# Mutations in an antibody Fv modelled against a Pseudonocardia PqqD family protein

## Starting design

The starting design was an antibody Fv that sat against a mostly helical surface of its target, a PqqD family protein from Pseudonocardia. All structures and binding effects described here came from computation, not from experiment. Residues are numbered sequentially along each chain.

Target: MEISRPDSADRLLCDEMGTAMWIVLCQESWQLGDAVASLARTWDADPWSIRDQMCDWIADLTDAGVLQH

Starting design: VH: EVQLQQSGGELAKPGASVKMSCKSSGYTPRNNFFHWAKQAAGAGLEWIGYIFAPIGDTAYNAAFKGKATLAADKSSSTAYMAAAALTSEDSAVYYCARGYNYIMEYWGQGTTLTVSS VL: DVLMTQAPLTLPVSLGDQASISCRSSQALLYNKGTTSLEWYLQKPGQSPALLIYKVSNRFSGVPDRFSGSGSGTDFTLKISRVEAEDLGVYYCFQGYLYTGTFGGGTKLEIK

Predicted structure:
């Protein structure tokens, strides 16, 4: 599994990213900063890019009615 | 065109509470962070905190923990800031801003709070 | 928390001059693993702040190309190649990371 960085030619198109984000959010009790830090550390990725991607993904789930907050 | 409309100015007595609002229109889907900043007369900007509207996640400047409380109503695209136990030190213009991550792309007009003795 | 120190506090200029405003962070902003998020805002007299530059060097929509940002590590610079009257006001740098954001103290650009 890999995460595309903002300067990558390939955008993330795999469900593995969504699965990883869900798991880490659940593990960190939906504390966004902690989830971002954890996933960025685990994947050796840019925390700023991880936060941006995670926030976009959460917004998509909310718009689709999957999250109710 | 994104626009942020903040609630009107407030005059409060010491010890009171205030709740001010920031209503967003024309927002793009990626910009789900509402930030708040304080500017006392003649002073610079102080970041208060943010709320990430989809899940209500908040972060605060340590100086404002216990003073400010941020909330959002996603259905009305409105963010709120409440402040309690007001003193004259809380007199300031309060701005809201909307953007993504820590990038504040759009700003409201400010709400003036005056706490009189 | 990261402290952001701006210099100068006040920058008097003549119209048409080049202006240079400095912002220094108390610790390196996260550069070597990815994005450095350092922004510049302008607050014109009597107005709300407005975004000029994001992520060190990217101009926000509608910002004239006479504004440029640069820097890395702890040292960042905003340059205005030819100051116009509409550029007067207070400039703030800003950084945000994980849990907190911080404004610099501000630099007032004014006419001599």
């Amino acid at each position: 599994m890999e995460i595309s960085r903002p300067d990558s030619a390939d955008r993330l198109l795999c469900d593995e990213m969504g699965t990883a984000m869900w798991i880490v959010l659940c593990q960190e009790s939906w504390q966004l900063g902690d989830a971002v830090a954890s996933l960025a550390r685990t994947w050796d990725a840019d925390p700023w890019s991880i936060r941006d991607q995670m926030c976009d993904w959460i917004a998509d789930l909310t718009d689709a009615g999957v999250l109710q907050h | 065109e994104v626009q942020l409309q903040q609630s009107g100015g407030e005059l409060a007595k010491p010890g009171a509470s205030v709740k001010m609002s920031c209503k967003s229109s024309g927002y793009t889907p990626r910009n789900n962070f509402f930030h708040w900043a304080k500017q006392a007369a003649g002073a610079g900007l102080e970041w208060i905190g943010y709320i990430f509207a989809p899940i209500g996640d908040t972060a605060y400047n340590a100086a404002f923990k216990g003073k400010a409380t941020l909330a959002a109503d996603k259905s009305s695209s409105t963010a709120y800031m409440a402040a309690a136990a007001l003193t004259s030190e809380d007199s300031a213009v309060y701005y809201c801003a909307r953007g993504y991550n820590y990038i504040m792309e759009y700003w409201g007009q400010g709400t003036t709070l005056t706490v009189s003795s | 928390d990261v402290l952001m120190t701006q210099a100068p506090l006040t920058l008097p200029v003549s119209l048409g001059d080049q202006a240079s405003i400095s912002c220094r962070s108390s610790q390196a902003l996260l550069y070597n693993k990815g994005t450095t998020s350092l922004e510049w805002y302008l607050q014109k007299p009597g107005q709300s702040p407005a975004l000029l530059i994001y992520k060190v060097s990217n101009r926000f929509s509608g910002v004239p190309d006479r504004f440029s940002g640069s820097g890395s590590g702890t040292d960042f610079t905003l340059k205005i190649s030819r100051v116009e009257a509409e550029d007067l006001g207070v400039y703030y740098c800003f950084q945000g990371y994980l849990y907190t954001g911080t404004f610099g103290g501000g630099t007032k650009l004014e006419i001599k």

Heavy-chain F33, F52 and I55 covered a hydrophobic patch that included target L32, C55 and I58. CDR-H3 and the light chain surrounded target W48, while target R51 formed hydrogen bonds with both chains. Each trial was made on, and compared with, the best design so far, called the template.

## Trial 1: heavy-chain F33I and N101S, light-chain S37N

Heavy-chain F33 had rested on target L32 and C55, and heavy-chain N101 had hydrogen-bonded to target R51 and the W48 backbone. Light-chain S37 had hydrogen-bonded to target W48. The variant ranked worse. Heavy-chain I33 only grazed target R51, heavy-chain S101 bonded to target D52 instead, and light-chain N37 touched target W48 without a hydrogen bond. Lost packing or lost hydrogen bonds could have been responsible.

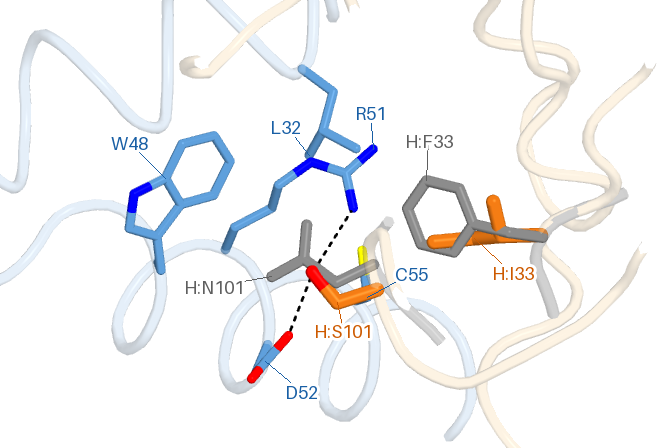
Heavy-chain N101S and F33I near target L32, W48, R51, D52 and C55, with old side chains gray, new ones orange and target residues blue. These views use one predicted model apiece and draw its polar contacts as dashes; only those that persist from model to model count as bonds in the text.

## Trial 2: heavy-chain F33R

This mutation put arginine in place of the ring lying on target L32 and C55. It was computed to be highly unfavorable, and no reliable pose emerged. A charged group was probably ill suited to this nonpolar patch, especially with target R51 nearby.

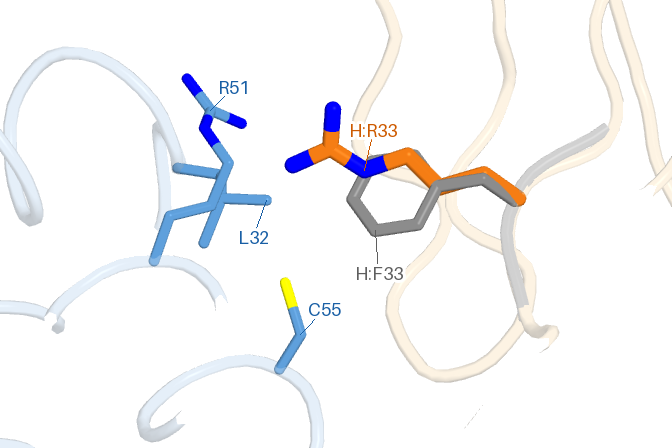
Heavy-chain F33R, laid onto the template's pose, with target L32, R51 and C55.

## Trial 3: heavy-chain Y50K and N101Y, light-chain S37T

Heavy-chain Y50 and N101 had both hydrogen-bonded to target R51, and light-chain S37 to target W48. The variant was a much poorer predicted binder and could not be placed with confidence. Exchanging partners of target R51 for a like charge and a bulky ring may have disrupted that site.

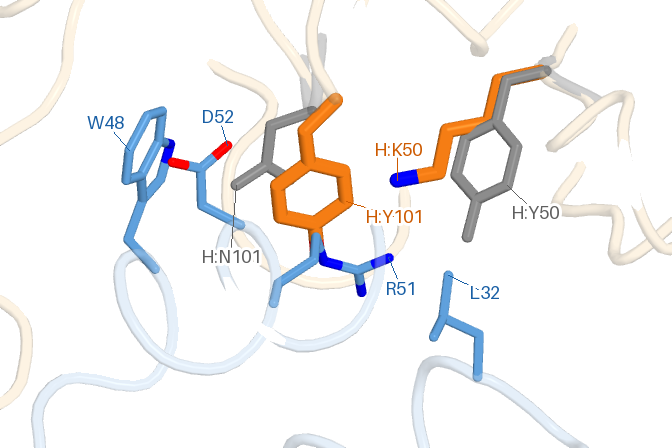
Heavy-chain N101Y and Y50K, laid onto the template's pose, with target L32, W48, R51 and D52.

## Trial 4: heavy-chain F33G and Y100N, light-chain S37G

Heavy-chain F33 had covered target L32 and C55, while heavy-chain Y100 and light-chain S37 had lain against target W48. The combination was expected to reduce affinity. Its pose was uncertain, but shrinking all these side chains plausibly left too little surface to fit the target.

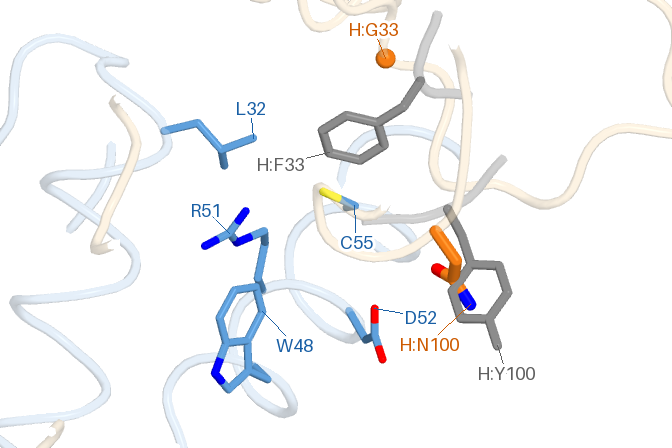
Heavy-chain Y100N and F33G with target L32, W48, R51, D52 and C55.

## Trial 5: light-chain Y97D

The tyrosine, in CDR-L3, had packed against target P47. With aspartate there, the design was a far better predicted binder and became the template.

Light-chain D97 itself scarcely reached target W48, so its own contacts did not explain the gain. Elsewhere, heavy-chain P54 met target I58, heavy-chain Y102 met target W48, and heavy-chain N101 hydrogen-bonded to target D52. Heavy-chain K74 left target T62, and light-chain K55 left target W48. The mutation may have let the Fv settle into a better overall fit.

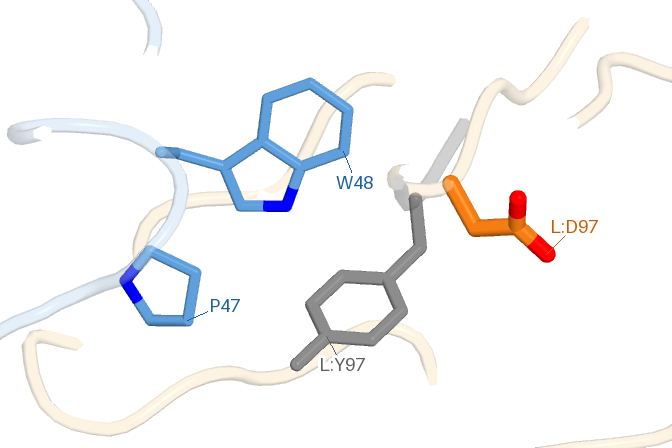
Light-chain Y97D with target P47 and W48.

## Trial 6: heavy-chain R30S, light-chain S37E and G96P

In the template, heavy-chain R30 had contacted target D56 and A59 and formed a salt bridge with target D60. Light-chain S37 had packed on target W48, which light-chain G96 only brushed. This variant ranked better, and all three mutations were carried forward.

Heavy-chain S30 lay against target A59 and T62 and hydrogen-bonded to target D63. Light-chain E37 and P96 both packed on target W48. Heavy-chain N31 and Y100 gained hydrogen bonds to target D56 and D52, respectively, although heavy-chain N101 lost its bond to D52. Closer packing around the tryptophan and the new polar contacts probably outweighed the lost salt bridge, but no single mutation could be credited.

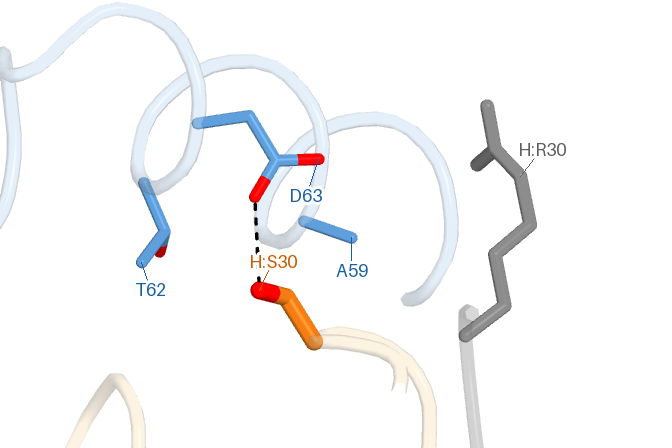
Heavy-chain R30S, with the old binder laid onto the new pose, beside target A59, T62 and D63.

## Trial 7: heavy-chain N101R, light-chain G34L and P96S

Heavy-chain N101 had hydrogen-bonded to target R51, light-chain G34 had grazed target D46, and light-chain P96 had packed on target W48. The changes were computed to be strongly unfavorable. Heavy-chain R101 formed a salt bridge with target D52 but lay close to the positive target R51, which lost its bond to heavy-chain Y50 and paired with light-chain E37. Light-chain L34 added little, and light-chain S96 hardly reached target W48. Repulsion and looser packing may both have contributed.

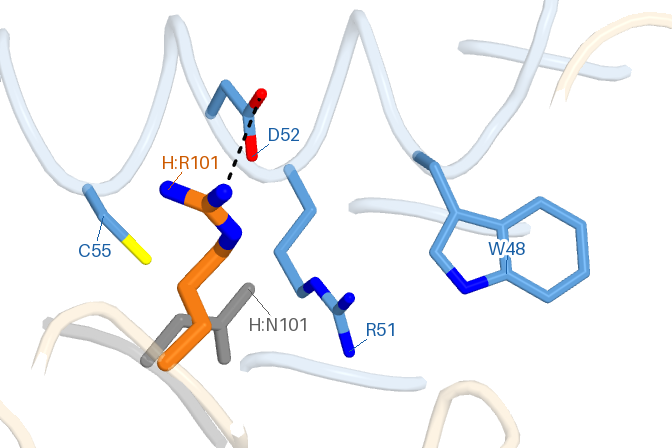
Heavy-chain N101R with target W48, R51, D52 and C55.

## Trial 8: heavy-chain F52N

This CDR-H2 phenylalanine had spanned target L32, C55 and I58. The asparagine variant ranked far worse and gave no dependable pose. A small polar amide presumably could not replace the ring's broad hydrophobic contact.

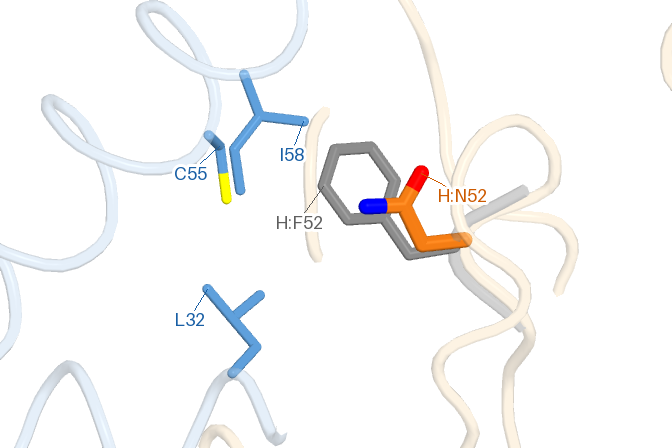
Heavy-chain F52N, laid onto the template's pose, with target L32, C55 and I58.

## Trial 9: heavy-chain Y100S and Y102F, light-chain D97S

Heavy-chain Y100 had packed against and hydrogen-bonded to target D52 and D56. Heavy-chain Y102 had rested on target W48, which light-chain D97 just touched. Together the mutations were expected to reduce affinity sharply. Heavy-chain F102 and light-chain S97 kept similar contacts, but heavy-chain S100 made no stable ones, and heavy-chain S30 and N31 lost their hydrogen bonds to the target. The serine at heavy-chain position 100 was probably too short to reach the aspartates.

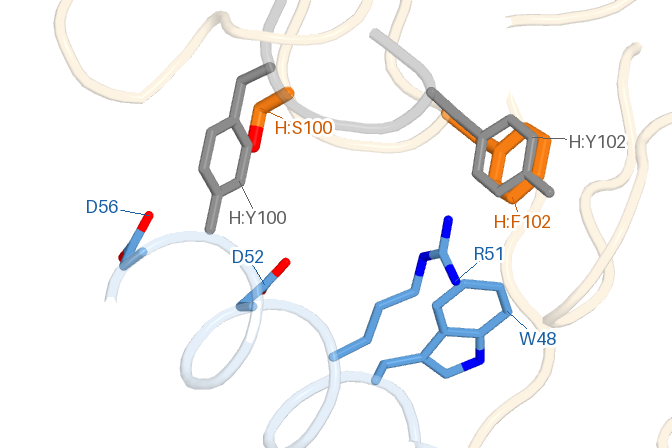
Heavy-chain Y100S and Y102F with target W48, R51, D52 and D56.

## Trial 10: heavy-chain N31V and I55L, light-chain D97S

Heavy-chain N31 had hydrogen-bonded to target D56, heavy-chain I55 had touched target M1, W30 and I58, and light-chain D97 had skimmed target W48. A much poorer predicted binder resulted. Heavy-chain V31, whose side chain cannot hydrogen-bond, made no lasting contact, and neighbouring S30 lost target A59 and D63. Heavy-chain L55 kept target W30 and I58 but not M1, while light-chain S97 remained peripheral. A loosened CDR-H1 was one plausible cause.

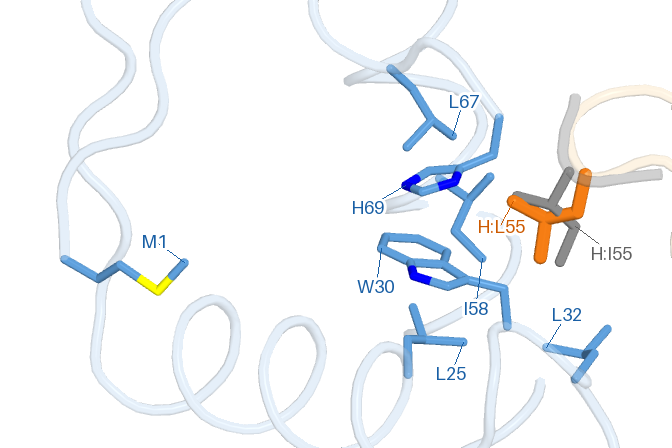
Heavy-chain I55L with target M1, W30, L32, I58 and H69.

## Trial 11: heavy-chain Y100L

Leucine replaced the tyrosine that engaged target D52 and D56. The design ranked worse. Heavy-chain L100 held no steady contact with the target, suggesting that hydrophobic bulk could not substitute for the tyrosine's reach and hydrogen-bonding hydroxyl.

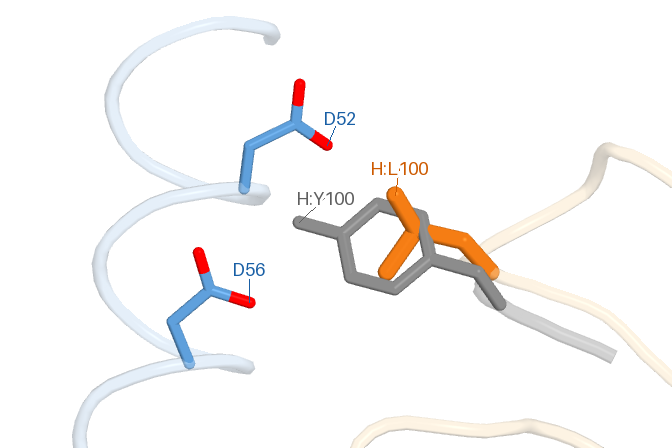
Heavy-chain Y100L with target D52 and D56.

## Trial 12: heavy-chain F33Y and N101R, light-chain D97E

Heavy-chain F33 had packed on target L32 and C55, heavy-chain N101 had bonded to target R51, and light-chain D97 had lightly touched target W48. This set was computed to be very unfavorable, with no trustworthy pose. A hydroxyl in the hydrophobic patch or an arginine beside target R51 could have interfered, but the effects were not separable.

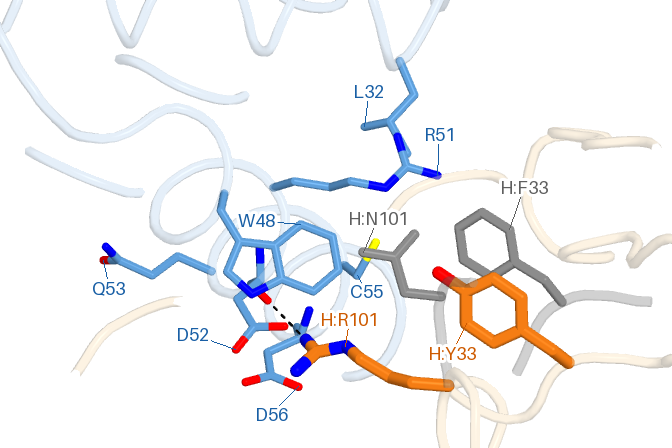
Heavy-chain N101R and F33Y with target L32, W48, R51, D52 and C55.

## Trial 13: heavy-chain F33K and G56R, light-chain G34D

Heavy-chain F33 had lain on target L32 and C55, whereas heavy-chain G56 and light-chain G34 had only grazed target H69 and D46, respectively. The variant was a poorer predicted binder. Heavy-chain K33 barely reached the ring's former partners, heavy-chain R56 added little, and light-chain D34 had no stable contact. Heavy-chain Y50 also lost its bond to target R51. Weaker hydrophobic packing was again a likely contributor.

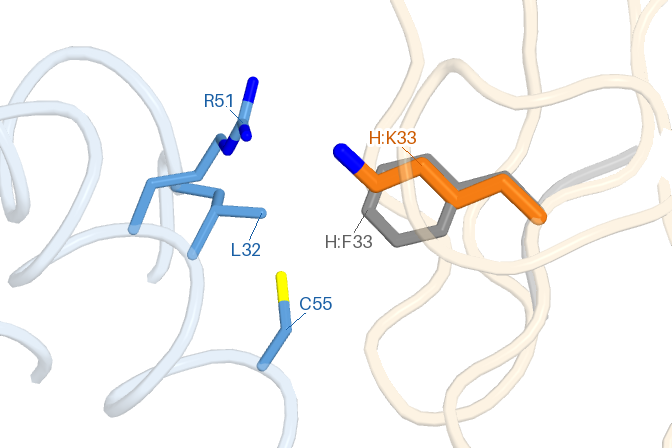
Heavy-chain F33K with target L32, R51 and C55.

## Trial 14: light-chain Y31R

This CDR-L1 tyrosine had packed against target P47 and W48. Its replacement was expected to reduce affinity. Light-chain R31 retained target W48 but lost P47, suggesting that a flat ring fitted these cyclic side chains better than a flexible, charged one.

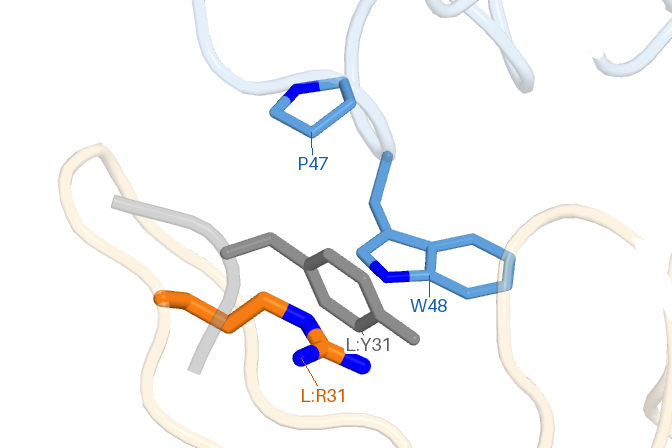
Light-chain Y31R with target P47 and W48.

## Trial 15: heavy-chain D57G

The aspartate had touched target Q31 and L32 and hydrogen-bonded to the L32 backbone. The glycine variant ranked much worse. Heavy-chain G57 made no steady contact, and heavy-chain S30, I55 and Y100 also lost interactions. The backbone bond may have helped hold the whole heavy chain in position.

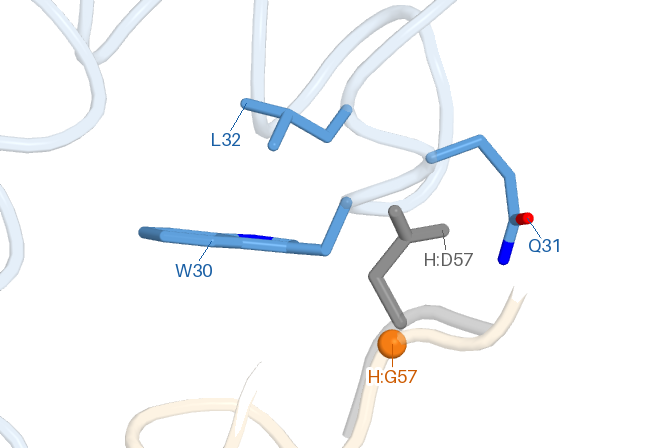
Heavy-chain D57G with target W30, Q31 and L32.

## Trial 16: heavy-chain N31S and Y102I, light-chain P96T

Heavy-chain N31 had bonded to target D56, and heavy-chain Y102 and light-chain P96 had both packed on target W48. These mutations were expected to reduce affinity greatly. Heavy-chain S31 lost steady contact, heavy-chain I102 shifted to target R51, and light-chain T96 only brushed target W48 and R51. Hydrogen bonds from heavy-chain Y100 to target D52 and from light-chain L98 to target R51 also disappeared. Both the tryptophan's enclosure and the polar network appeared to have loosened.

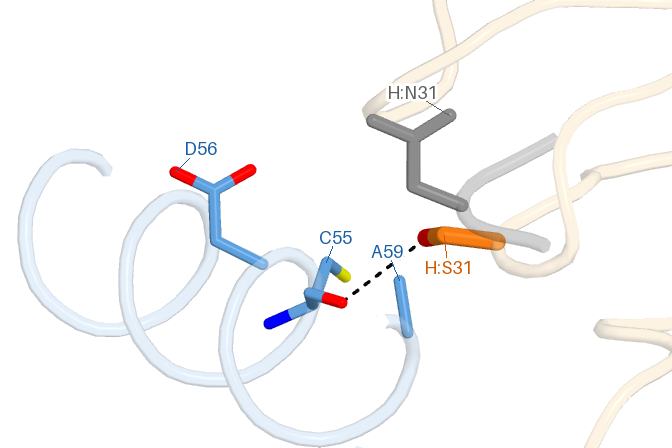
Heavy-chain N31S with target C55, D56 and A59.

## Final design

The best design came from trial 6 and carried heavy-chain R30S with light-chain S37E, G96P and Y97D. It was a far better predicted binder than the starting design, and its interface was modelled with confidence.

Final design: VH: EVQLQQSGGELAKPGASVKMSCKSSGYTPSNNFFHWAKQAAGAGLEWIGYIFAPIGDTAYNAAFKGKATLAADKSSSTAYMAAAALTSEDSAVYYCARGYNYIMEYWGQGTTLTVSS VL: DVLMTQAPLTLPVSLGDQASISCRSSQALLYNKGTTELEWYLQKPGQSPALLIYKVSNRFSGVPDRFSGSGSGTDFTLKISRVEAEDLGVYYCFQPDLYTGTFGGGTKLEIK

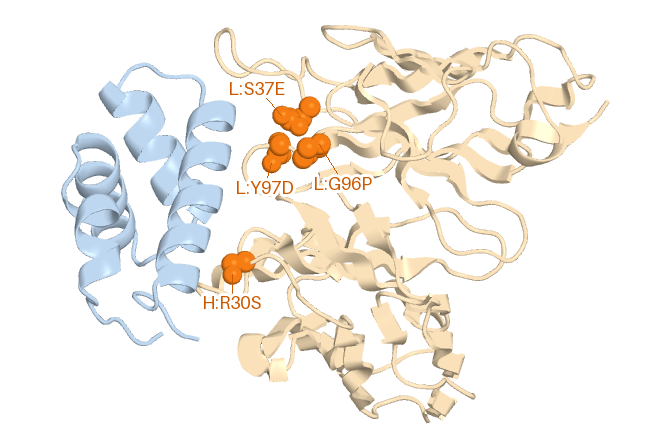
The whole final complex, with the target pale blue, the binder pale orange and side chains that differ from the start as orange spheres.

## What the predictions favored at this target

The predictions favored nonpolar rings over target L32, C55 and I58, supplied by heavy-chain F33 and F52. They also favored rings around target P47 and W48, from light-chain Y31 and P96 and heavy-chain Y102, though only Y31 was tested alone. Light-chain position 97 did much better with aspartate than with tyrosine, apparently through an indirect effect.

The favored polar contacts were heavy-chain D57 to the target L32 backbone and heavy-chain Y100 to target D52 and D56. Evidence from combined mutations also supported neutral hydrogen-bonding side chains at heavy-chain S30 and N31, facing target D63 and D56, and at heavy-chain Y50 and N101, facing target R51.

The predictions argued against polar or charged groups in the hydrophobic patch, positive charge beside target R51, and side chains too short or too nonpolar to keep these hydrogen bonds.